Target, DUF503 domain-containing protein from SAR202 cluster bacterium: MSESTNMHVGTCKIKLFLPMNLNLKGKRRIVKSLSEQIRSRFNVSVSEIENNELWKIATIGIAIISNKIIVLNQTFDQIFSFIESSNHDLNIISHDIEIIS
Starting nanobody, with both chains numbered sequentially from 1: QVQLQESGGGLVQAGGSLRLSCTYSGQIDRIWALGWFRQAPGKERETVATIQRRPGKTQYADAVKGRFTISRDNAKDTVYLEMNSLKPEDTAVYYCASLDVLPGGADEFNWGQGTQVTVSS

Computed backbone of the complex, before any changes:
Amino acid sequence: MSESTNMHVGTCKIKLFLPMNLNLKGKRRIVKSLSEQIRSRFNVSVSEIENNELWKIATIGIAIISNKIIVLNQTFDQIFSFIESSNHDLNIISHDIEIIS
Amino acid sequence: QVQLQESGGGLVQAGGSLRLSCTYSGQIDRIWALGWFRQAPGKERETVATIQRRPGKTQYADAVKGRFTISRDNAKDTVYLEMNSLKPEDTAVYYCASLDVLPGGADEFNWGQGTQVTVSS
């Protein structure tokens, strides 16, 4: 099998619960801070996606490129662990990984 | 959809205790978390306490830590809020809510109708 012969793009949507957040300004501050932390530690692109009406819910999108699918999945797992270990009032509800080759 | 019904509100003297109950029904398998929220006149609705359905992790607003306890009874599909050492500033309409996670769909908060808690001096 020749997985390394292709360009692979991994995307991940991470849905977050912010139970103590009160308003839109607070949500934006939390998401900005988290996005900056992720960008500083991982070679990835990060942005808030899915503008929902629920200020206690945020969705971020992450994109990574590699010539190996295993690297994409390993990086996403490291990011999940980072989020859970670094952010005491932030909970991951779910994530959805897609690989584009 | 999830339906929620609160009970147990009322009038209590400062320093007193009260227990709120909330029964939930419907598509309860979609519930990711349950919570108690409150809204006093002229203020935004604020989170009091939440409990994740699994593994049962609880979180509390700073103003109620050490005084309030959220718990649930899965056999009765009921979530509780034990409120101790009540203060006049705890006066509010208290709402039960669920956060439902829908695969491929929009996440949803479902709200009860609310129950009044009044704490007198």

No binding was ever measured for these designs; every structure and every outcome described here was computed.

## Mutant 1: p.Gln59Trp

The swap p.Gln59Trp probably impaired binding, and by a wide margin in the prediction. Gln59 sits in CDR2, where its side chain hydrogen-bonded to the target's Asn91, a strand residue. With Trp there, the model could not place the binder dependably, so no new contacts can be read. Bulk is a plausible cause, since Trp is far larger than Gln. The starting design stayed the template.

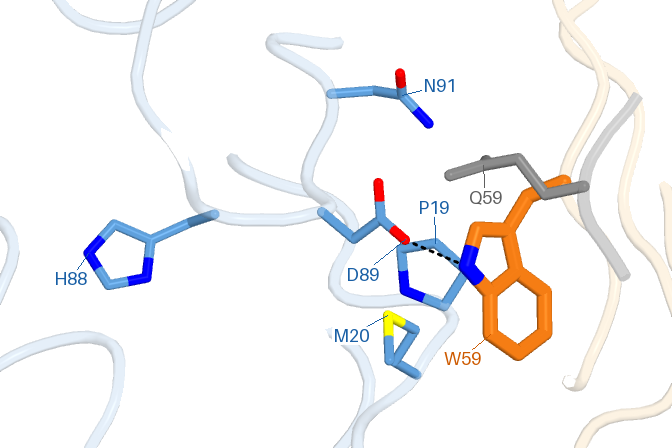
p.Gln59Trp in close-up, with the old side chain gray, the new one orange and the target's Pro19, Met20, His88, Asp89 and Asn91 in blue. In every panel, a dashed line is a polar contact in that particular model; the description keeps to bonds found in a majority of the models.

## Mutant 2: p.Gln52Gly, p.Leu99Ile and p.Val101Asn

With p.Gln52Gly, p.Leu99Ile and p.Val101Asn made together, the binder was predicted to grip the target far more loosely than the template. In the template, Gln52 (CDR2) hydrogen-bonded to the target's Asn91, while in CDR3 Leu99 lay against Phe17 and Ile57, and Val101 against Ile93. The mutant gave no trustworthy pose. Gly has no side chain to replace Gln52's hydrogen bond, which may have contributed, but the three swaps cannot be separated. None was kept.

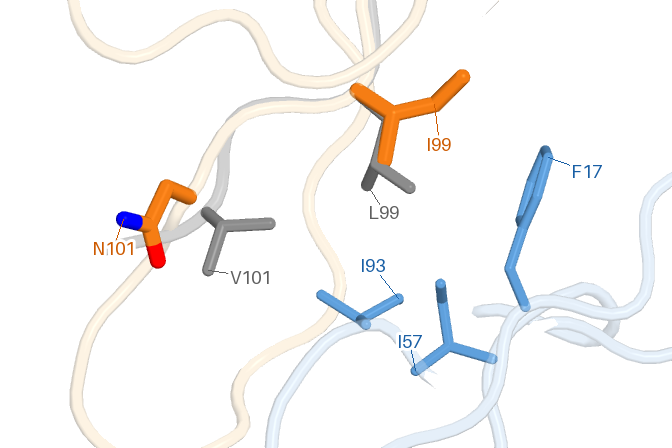
p.Leu99Ile and p.Val101Asn, with the mutant laid onto the earlier design's pose, near the target's Phe17, Ile57 and Ile93.

## Mutant 3: p.Thr50Arg

CDR2, p.Thr50Arg in the binder: predicted to weaken binding to the target greatly. Thr50 is a small residue that rested against the target's Phe17. Once it became Arg, the modelled complex lost any reliable arrangement. The likely problem is a long, charged side chain where a small one had met an aromatic ring. The template was unchanged.

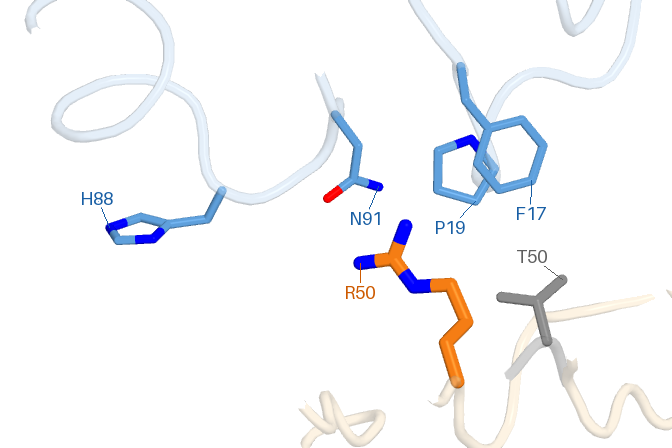
p.Thr50Arg beside the target's Phe17, Pro19, His88 and Asn91.

## Mutant 4: p.Trp32Leu, p.Thr50Leu and p.Leu99Phe

p.Trp32Leu, p.Thr50Leu and p.Leu99Phe, predicted call: much worse. All three positions touched the target's Phe17 in the template; Trp32 (CDR1) also met Ile93, and Leu99 met Ile57. The mutant's placement was too uncertain to show what replaced those contacts. Every new side chain was hydrophobic, so greasiness alone was evidently not enough, and a poorer fit in size or shape around Phe17 is possible. Which swap did the harm is unknown, and all three were dropped.

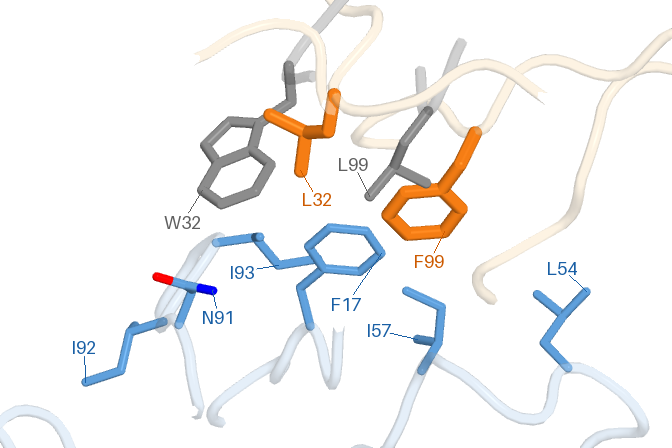
p.Leu99Phe and p.Trp32Leu near the target's Phe17, Leu54, Ile57, Asn91, Ile92 and Ile93.

## Mutant 5: p.Asp107Val

The swap p.Asp107Val probably improved binding, by a plain margin in the prediction. Asp107, in CDR3, had formed a salt bridge with the target's Lys15. Val107 gave up that charge pairing but still lay along Lys15 and added contact with Ile57. Val101 lost its contact with Ile93. The gain suggests that a hydrophobic side chain suited the ground beside Ile57 better than a charged one. p.Asp107Val was carried forward into the template.

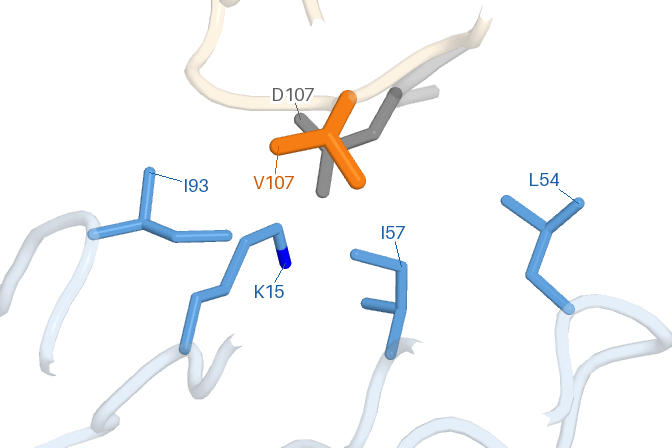
p.Asp107Val beside the target's Lys15, Leu54, Ile57 and Ile93.

## Mutant 6: p.Val101Leu

With p.Val101Leu made, the binder was predicted to grip the target about as tightly as the template. Val101, in CDR3, had only grazed the target's Ile93; Leu101 made fuller contact with it. The swap exchanged one hydrophobic residue for a slightly larger one, which may be why so little changed. It was not carried forward, and position 101 stayed Val.

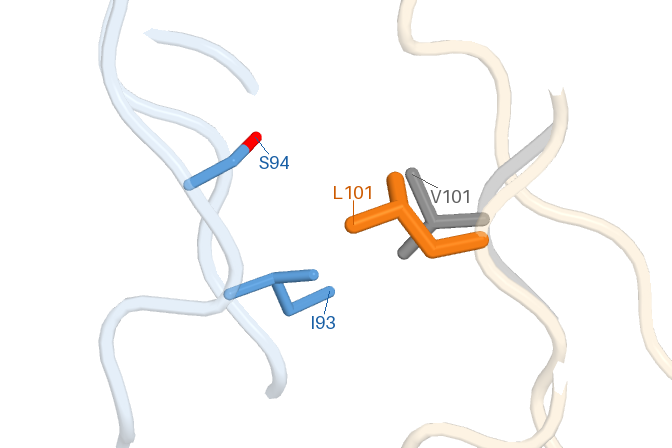
p.Val101Leu beside the target's Ile93 and Ser94.

## Mutant 7: p.Trp32Phe, p.Gln52Ile and p.Ala106Glu

CDR1, CDR2 and CDR3, p.Trp32Phe, p.Gln52Ile and p.Ala106Glu in the binder: predicted to strengthen binding to the target, by a plain margin. Phe32 kept Phe17 and Ile93 and also reached Asn91 and Ile92. Ile52 exchanged a hydrogen bond to Asn91 for packing against Asn91 and Phe17. Residue 106 had no steady target contact before or after. Nearby, Ala33 gained Phe17, Thr50 moved from Phe17 to Pro19, and Lys57 gained a hydrogen bond to the backbone of His88. The added hydrophobic contact around Phe17 may have helped, though no single swap can take the credit. All three entered the template.

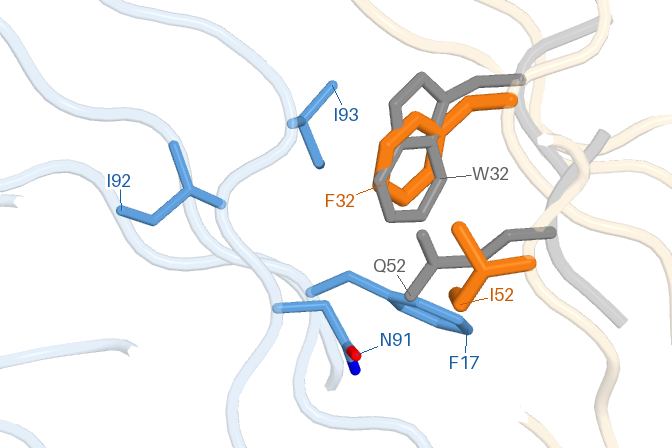
p.Trp32Phe and p.Gln52Ile near the target's Phe17, Asn91, Ile92 and Ile93.

## Mutant 8: p.Phe32Ile, p.Ile52Arg and p.Gly105Val

p.Phe32Ile, p.Ile52Arg and p.Gly105Val, predicted call: much worse. Phe32 had covered the target's Phe17, Asn91, Ile92 and Ile93, Ile52 had met Phe17 and Asn91, and Gly105 (CDR3) had made only slight contact with Lys15. No credible pose came back for the mutant. Placing a charged Arg where Ile had met Phe17 is one possible cause, but the swaps were not tested apart. The template stood.

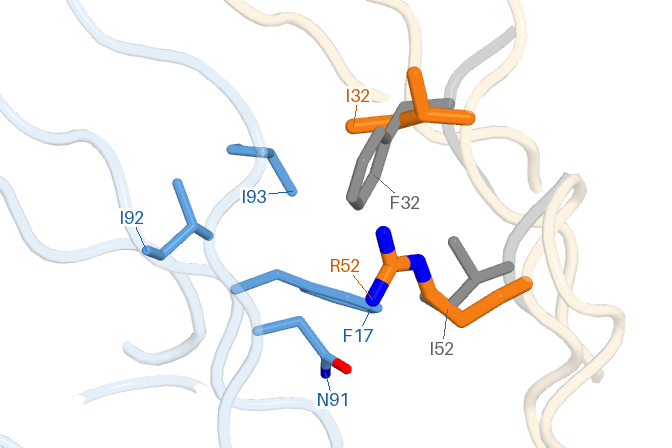
p.Phe32Ile and p.Ile52Arg near the target's Phe17, Asn91, Ile92 and Ile93.

## Mutant 9: p.Phe32Trp, p.Ile52Gln and p.Val107Asp

The combination p.Phe32Trp, p.Ile52Gln and p.Val107Asp probably impaired binding, heavily in the prediction. It returned three positions to their starting residues. Trp32 touched only Phe17 and Ile93, Gln52 regained its hydrogen bond to Asn91, and Asp107 regained its salt bridge with Lys15 but lost Ile57 and Ile93. Ala33 and Phe109 lost Phe17, and Lys57 lost the His88 backbone. The polar contacts apparently did not make up for the lost hydrophobic ones. None of the swaps was kept.

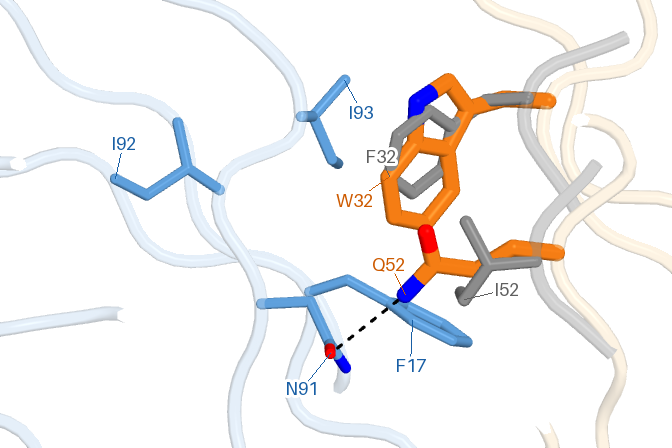
p.Phe32Trp and p.Ile52Gln near the target's Phe17, Asn91, Ile92 and Ile93.

## Mutant 10: p.Phe32Tyr, p.Leu99Val and p.Gly105Asn

With p.Phe32Tyr, p.Leu99Val and p.Gly105Asn made, the binder was predicted to grip the target more loosely than the template, by a plain margin. Tyr32 lost Asn91 but gained a hydrogen bond to the backbone of Ile92. Val99 kept Phe17 and lost Ile57, while Asn105 only skimmed Lys15, Ser94 and Asp96. Val107 also lost Ile93, and Phe109 lost Phe17. The smaller Val at position 99 may have left Ile57 less well covered. The template did not change.

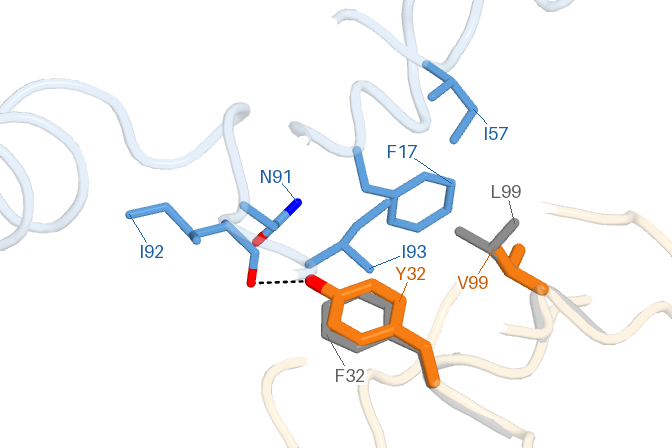
p.Phe32Tyr and p.Leu99Val near the target's Phe17, Ile57, Asn91, Ile92 and Ile93.

## Mutant 11: p.Phe32Trp, p.Ile52Gln and p.Val107Leu

CDR1, CDR2 and CDR3, p.Phe32Trp, p.Ile52Gln and p.Val107Leu in the binder: predicted to weaken binding to the target greatly. Trp32 kept all four of Phe32's neighbors and added a hydrogen bond to the backbone of Ile93. Gln52 bonded to Asn91 but lost Phe17, and Leu107 kept Lys15, Ile57 and Ile93. Ala33 lost Phe17. These contacts do not account for so large a drop. The template was retained.

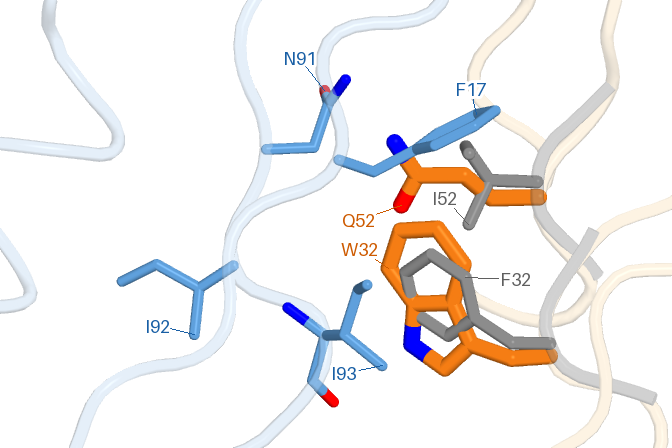
p.Phe32Trp and p.Ile52Gln near the target's Phe17, Asn91, Ile92 and Ile93.

## Mutant 12: p.Lys57Phe, p.Leu99Val and p.Val107Leu

p.Lys57Phe, p.Leu99Val and p.Val107Leu, predicted call: much worse. Lys57, in CDR2, had hydrogen-bonded through its side chain to Asn91 and to the backbone of His88. Leu99 had covered Phe17 and Ile57, and Val107 had covered Lys15, Ile57 and Ile93. The mutant's position on the target could not be resolved. Phe cannot supply the side-chain hydrogen bonds that Lys57 made, a likely part of the loss, though the other swaps may share it. All three were discarded.

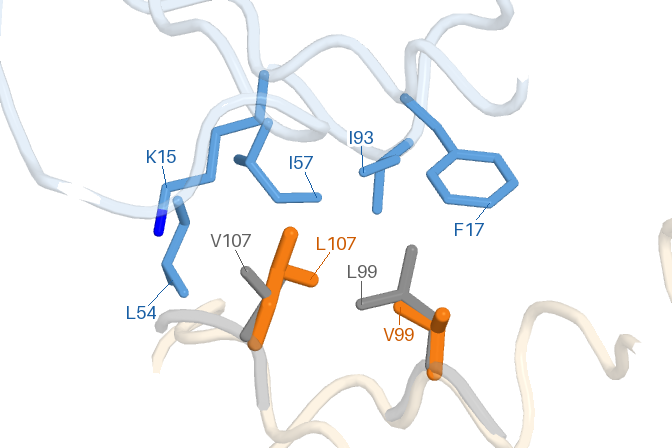
p.Val107Leu and p.Leu99Val near the target's Lys15, Phe17, Leu54, Ile57 and Ile93.

## Mutant 13: p.Asp29Ser, p.Pro55Ser and p.Gly105Phe

The combination p.Asp29Ser, p.Pro55Ser and p.Gly105Phe probably improved binding, by a plain margin in the prediction. Positions 29 (CDR1) and 55 (CDR2) had no steady target contact before or after. Phe105, by contrast, covered Lys13, Ile14, Lys15, Thr59, Ser94, His95 and Asp96, and its backbone hydrogen-bonded to Lys15. A large aromatic ring where Gly had no side chain is the likeliest source of the gain, but the swaps were not separated. All three joined the template.

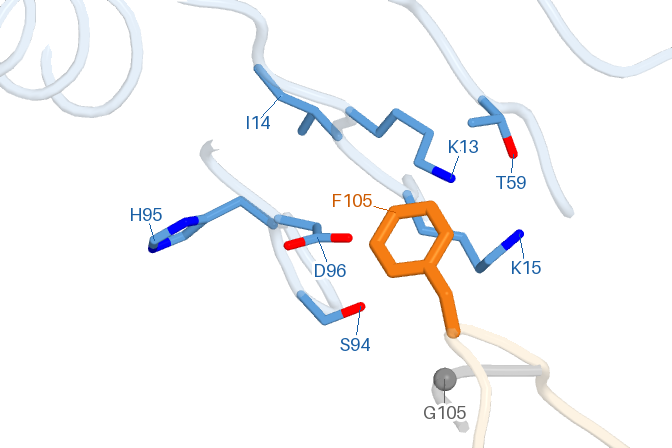
p.Gly105Phe among the target's Lys13, Ile14, Lys15, Thr59, Ser94, His95 and Asp96.

## Mutant 14: p.Ile52Gln, p.Phe105Gly and p.Val107Leu

With p.Ile52Gln, p.Phe105Gly and p.Val107Leu made, the binder was predicted to grip the target far more loosely than the template. Gly105 kept only the backbone hydrogen bond to Lys15. Gln52 lost Phe17 while holding Asn91, and Leu107 kept Val107's neighbors. Lys57 also lost its hydrogen bonds to the backbones of His88 and Leu90. Removing the aromatic side chain at 105 probably mattered, though it was not the only change. The swaps were rejected.

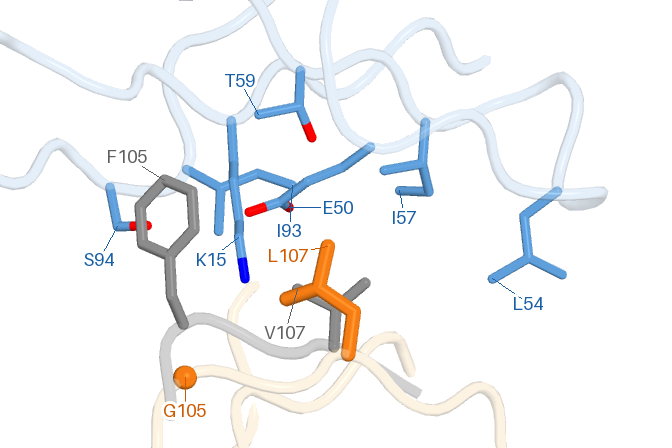
p.Phe105Gly and p.Val107Leu near the target's Lys15, Glu50, Leu54, Ile57, Thr59, Ile93 and Ser94.

## Mutant 15: p.Phe32Ile, p.Lys57Tyr and p.Phe105Thr

CDR1, CDR2 and CDR3, p.Phe32Ile, p.Lys57Tyr and p.Phe105Thr in the binder: predicted to weaken binding to the target greatly. Ile32 kept only Ile93. Tyr57 lost the hydrogen bonds to Asn91 and to the backbones of His88 and Leu90, leaving faint contact. Thr105 scarcely met Lys15. Two aromatic rings had given way to smaller side chains, which probably uncovered much of the surface. The template held.

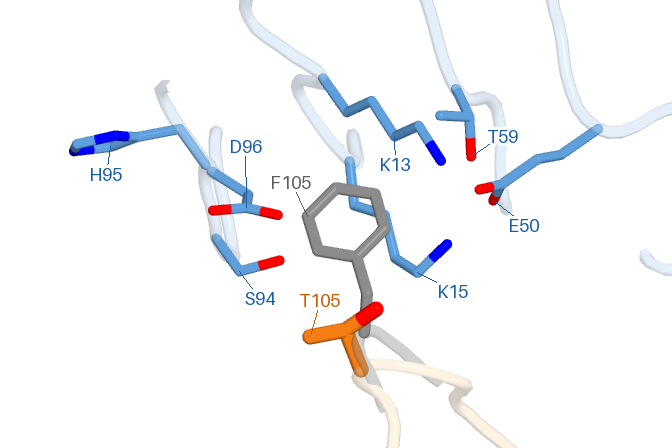
p.Phe105Thr near the target's Lys13, Lys15, Glu50, Thr59, Ser94, His95 and Asp96.

## Mutant 16: p.Thr50Phe, p.Leu99Lys and p.Phe109Met

p.Thr50Phe, p.Leu99Lys and p.Phe109Met, predicted call: much worse. Thr50 had met Phe17 and Pro19, Leu99 had met Phe17, Ile57 and Ile93, and Phe109 (CDR3) had met Phe17 and Ile57. The computed complex had no dependable geometry. A charged Lys among those hydrophobic neighbors is a reasonable suspect, but not an isolated one. Nothing was carried forward.

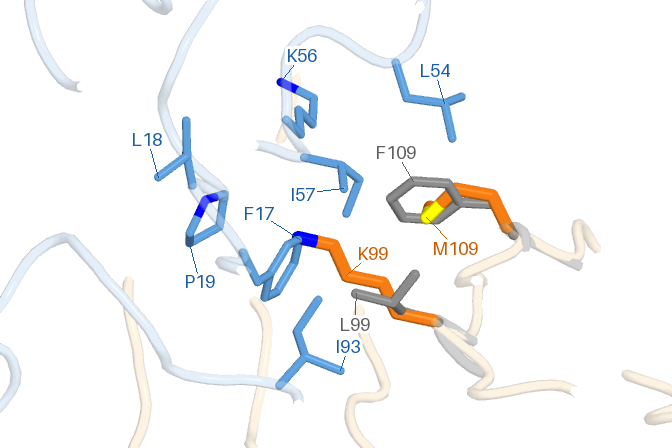
p.Leu99Lys and p.Phe109Met, with the mutant laid onto the earlier design's pose, near the target's Phe17, Leu18, Pro19, Leu54, Lys56, Ile57 and Ile93.

## Mutant 17: p.Phe109Val

The swap p.Phe109Val probably impaired binding, and severely in the prediction. Phe109 had lain against Phe17 and Ile57; Val109 touched Trp55 instead. The change spread: the binder's Phe37 moved onto Leu54 and Trp55, Phe32 lost Asn91 and Ile92, and Ala33 lost Phe17. Val is smaller and lacks the aromatic ring, so it probably could not fill Phe109's place. The template kept Phe109.

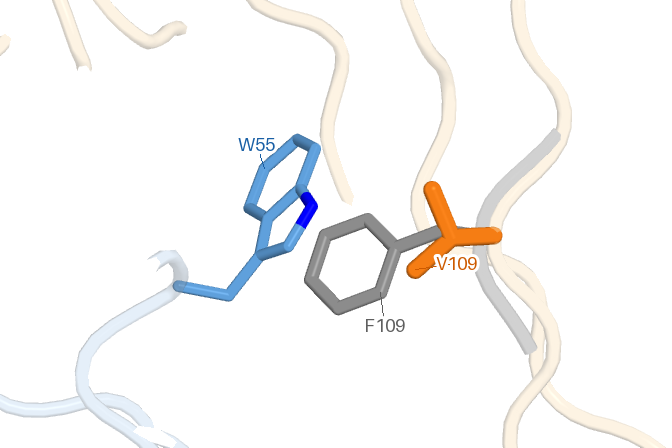
p.Phe109Val beside the target's Trp55, with the old binder laid onto the new pose.

## What this target wants from a binder

The best design was the template left standing after the last mutant. It carried p.Asp29Ser, p.Trp32Phe, p.Gln52Ile, p.Pro55Ser, p.Gly105Phe, p.Ala106Glu and p.Asp107Val, and was predicted to bind far better than the starting nanobody.

Final design: QVQLQESGGGLVQAGGSLRLSCTYSGQISRIFALGWFRQAPGKERETVATIIRRSGKTQYADAVKGRFTISRDNAKDTVYLEMNSLKPEDTAVYYCASLDVLPGFEVEFNWGQGTQVTVSS

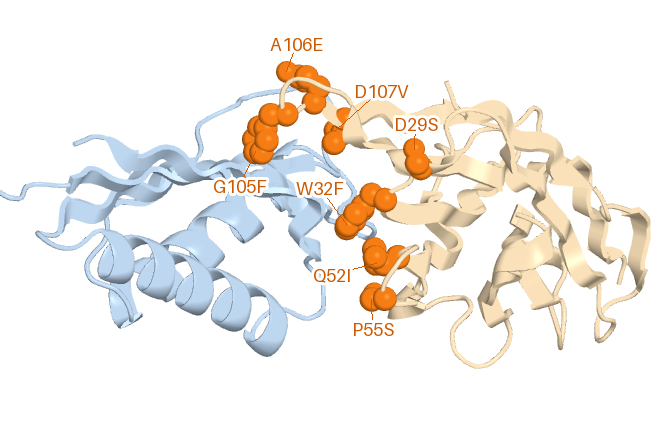
The whole final complex, with the target pale blue, the binder pale orange and the side chains that differ from the start as orange spheres.

The predictions favor a hydrophobic binder surface over the target's Phe17, Ile57 and Ile93, edged by a few hydrogen bonds. Phe109 has the clearest support, because Val alone was costly there. Val107 is also well supported: it beat Asp on its own, while Leu appeared only in losing combinations and remains unjudged.

Phe at 32, Ile at 52 and Phe at 105 arrived in winning groups, and every mutant that replaced them lost ground, always alongside other swaps. They are good choices, with their separate shares unknown. Leu99 deserves the same caution: Ile, Phe, Val and Lys all appeared in losing groups.

Position 50 should stay small. Arg failed there alone, and Leu and Phe failed in company. Gln59 should keep its polar side chain facing Asn91, since Trp alone was harmful. Lys57 is best kept for its hydrogen bonds to Asn91 and the backbones of His88 and Leu90; Phe and Tyr there came only with losses. Position 101 looks tolerant, at least of Val or Leu.

The main things to avoid are charge against Phe17, bulk at 50 or 59, and loss of the aromatic ring at 109. Positions 29, 55 and 106 made no steady contact, so the value of their swaps remains open.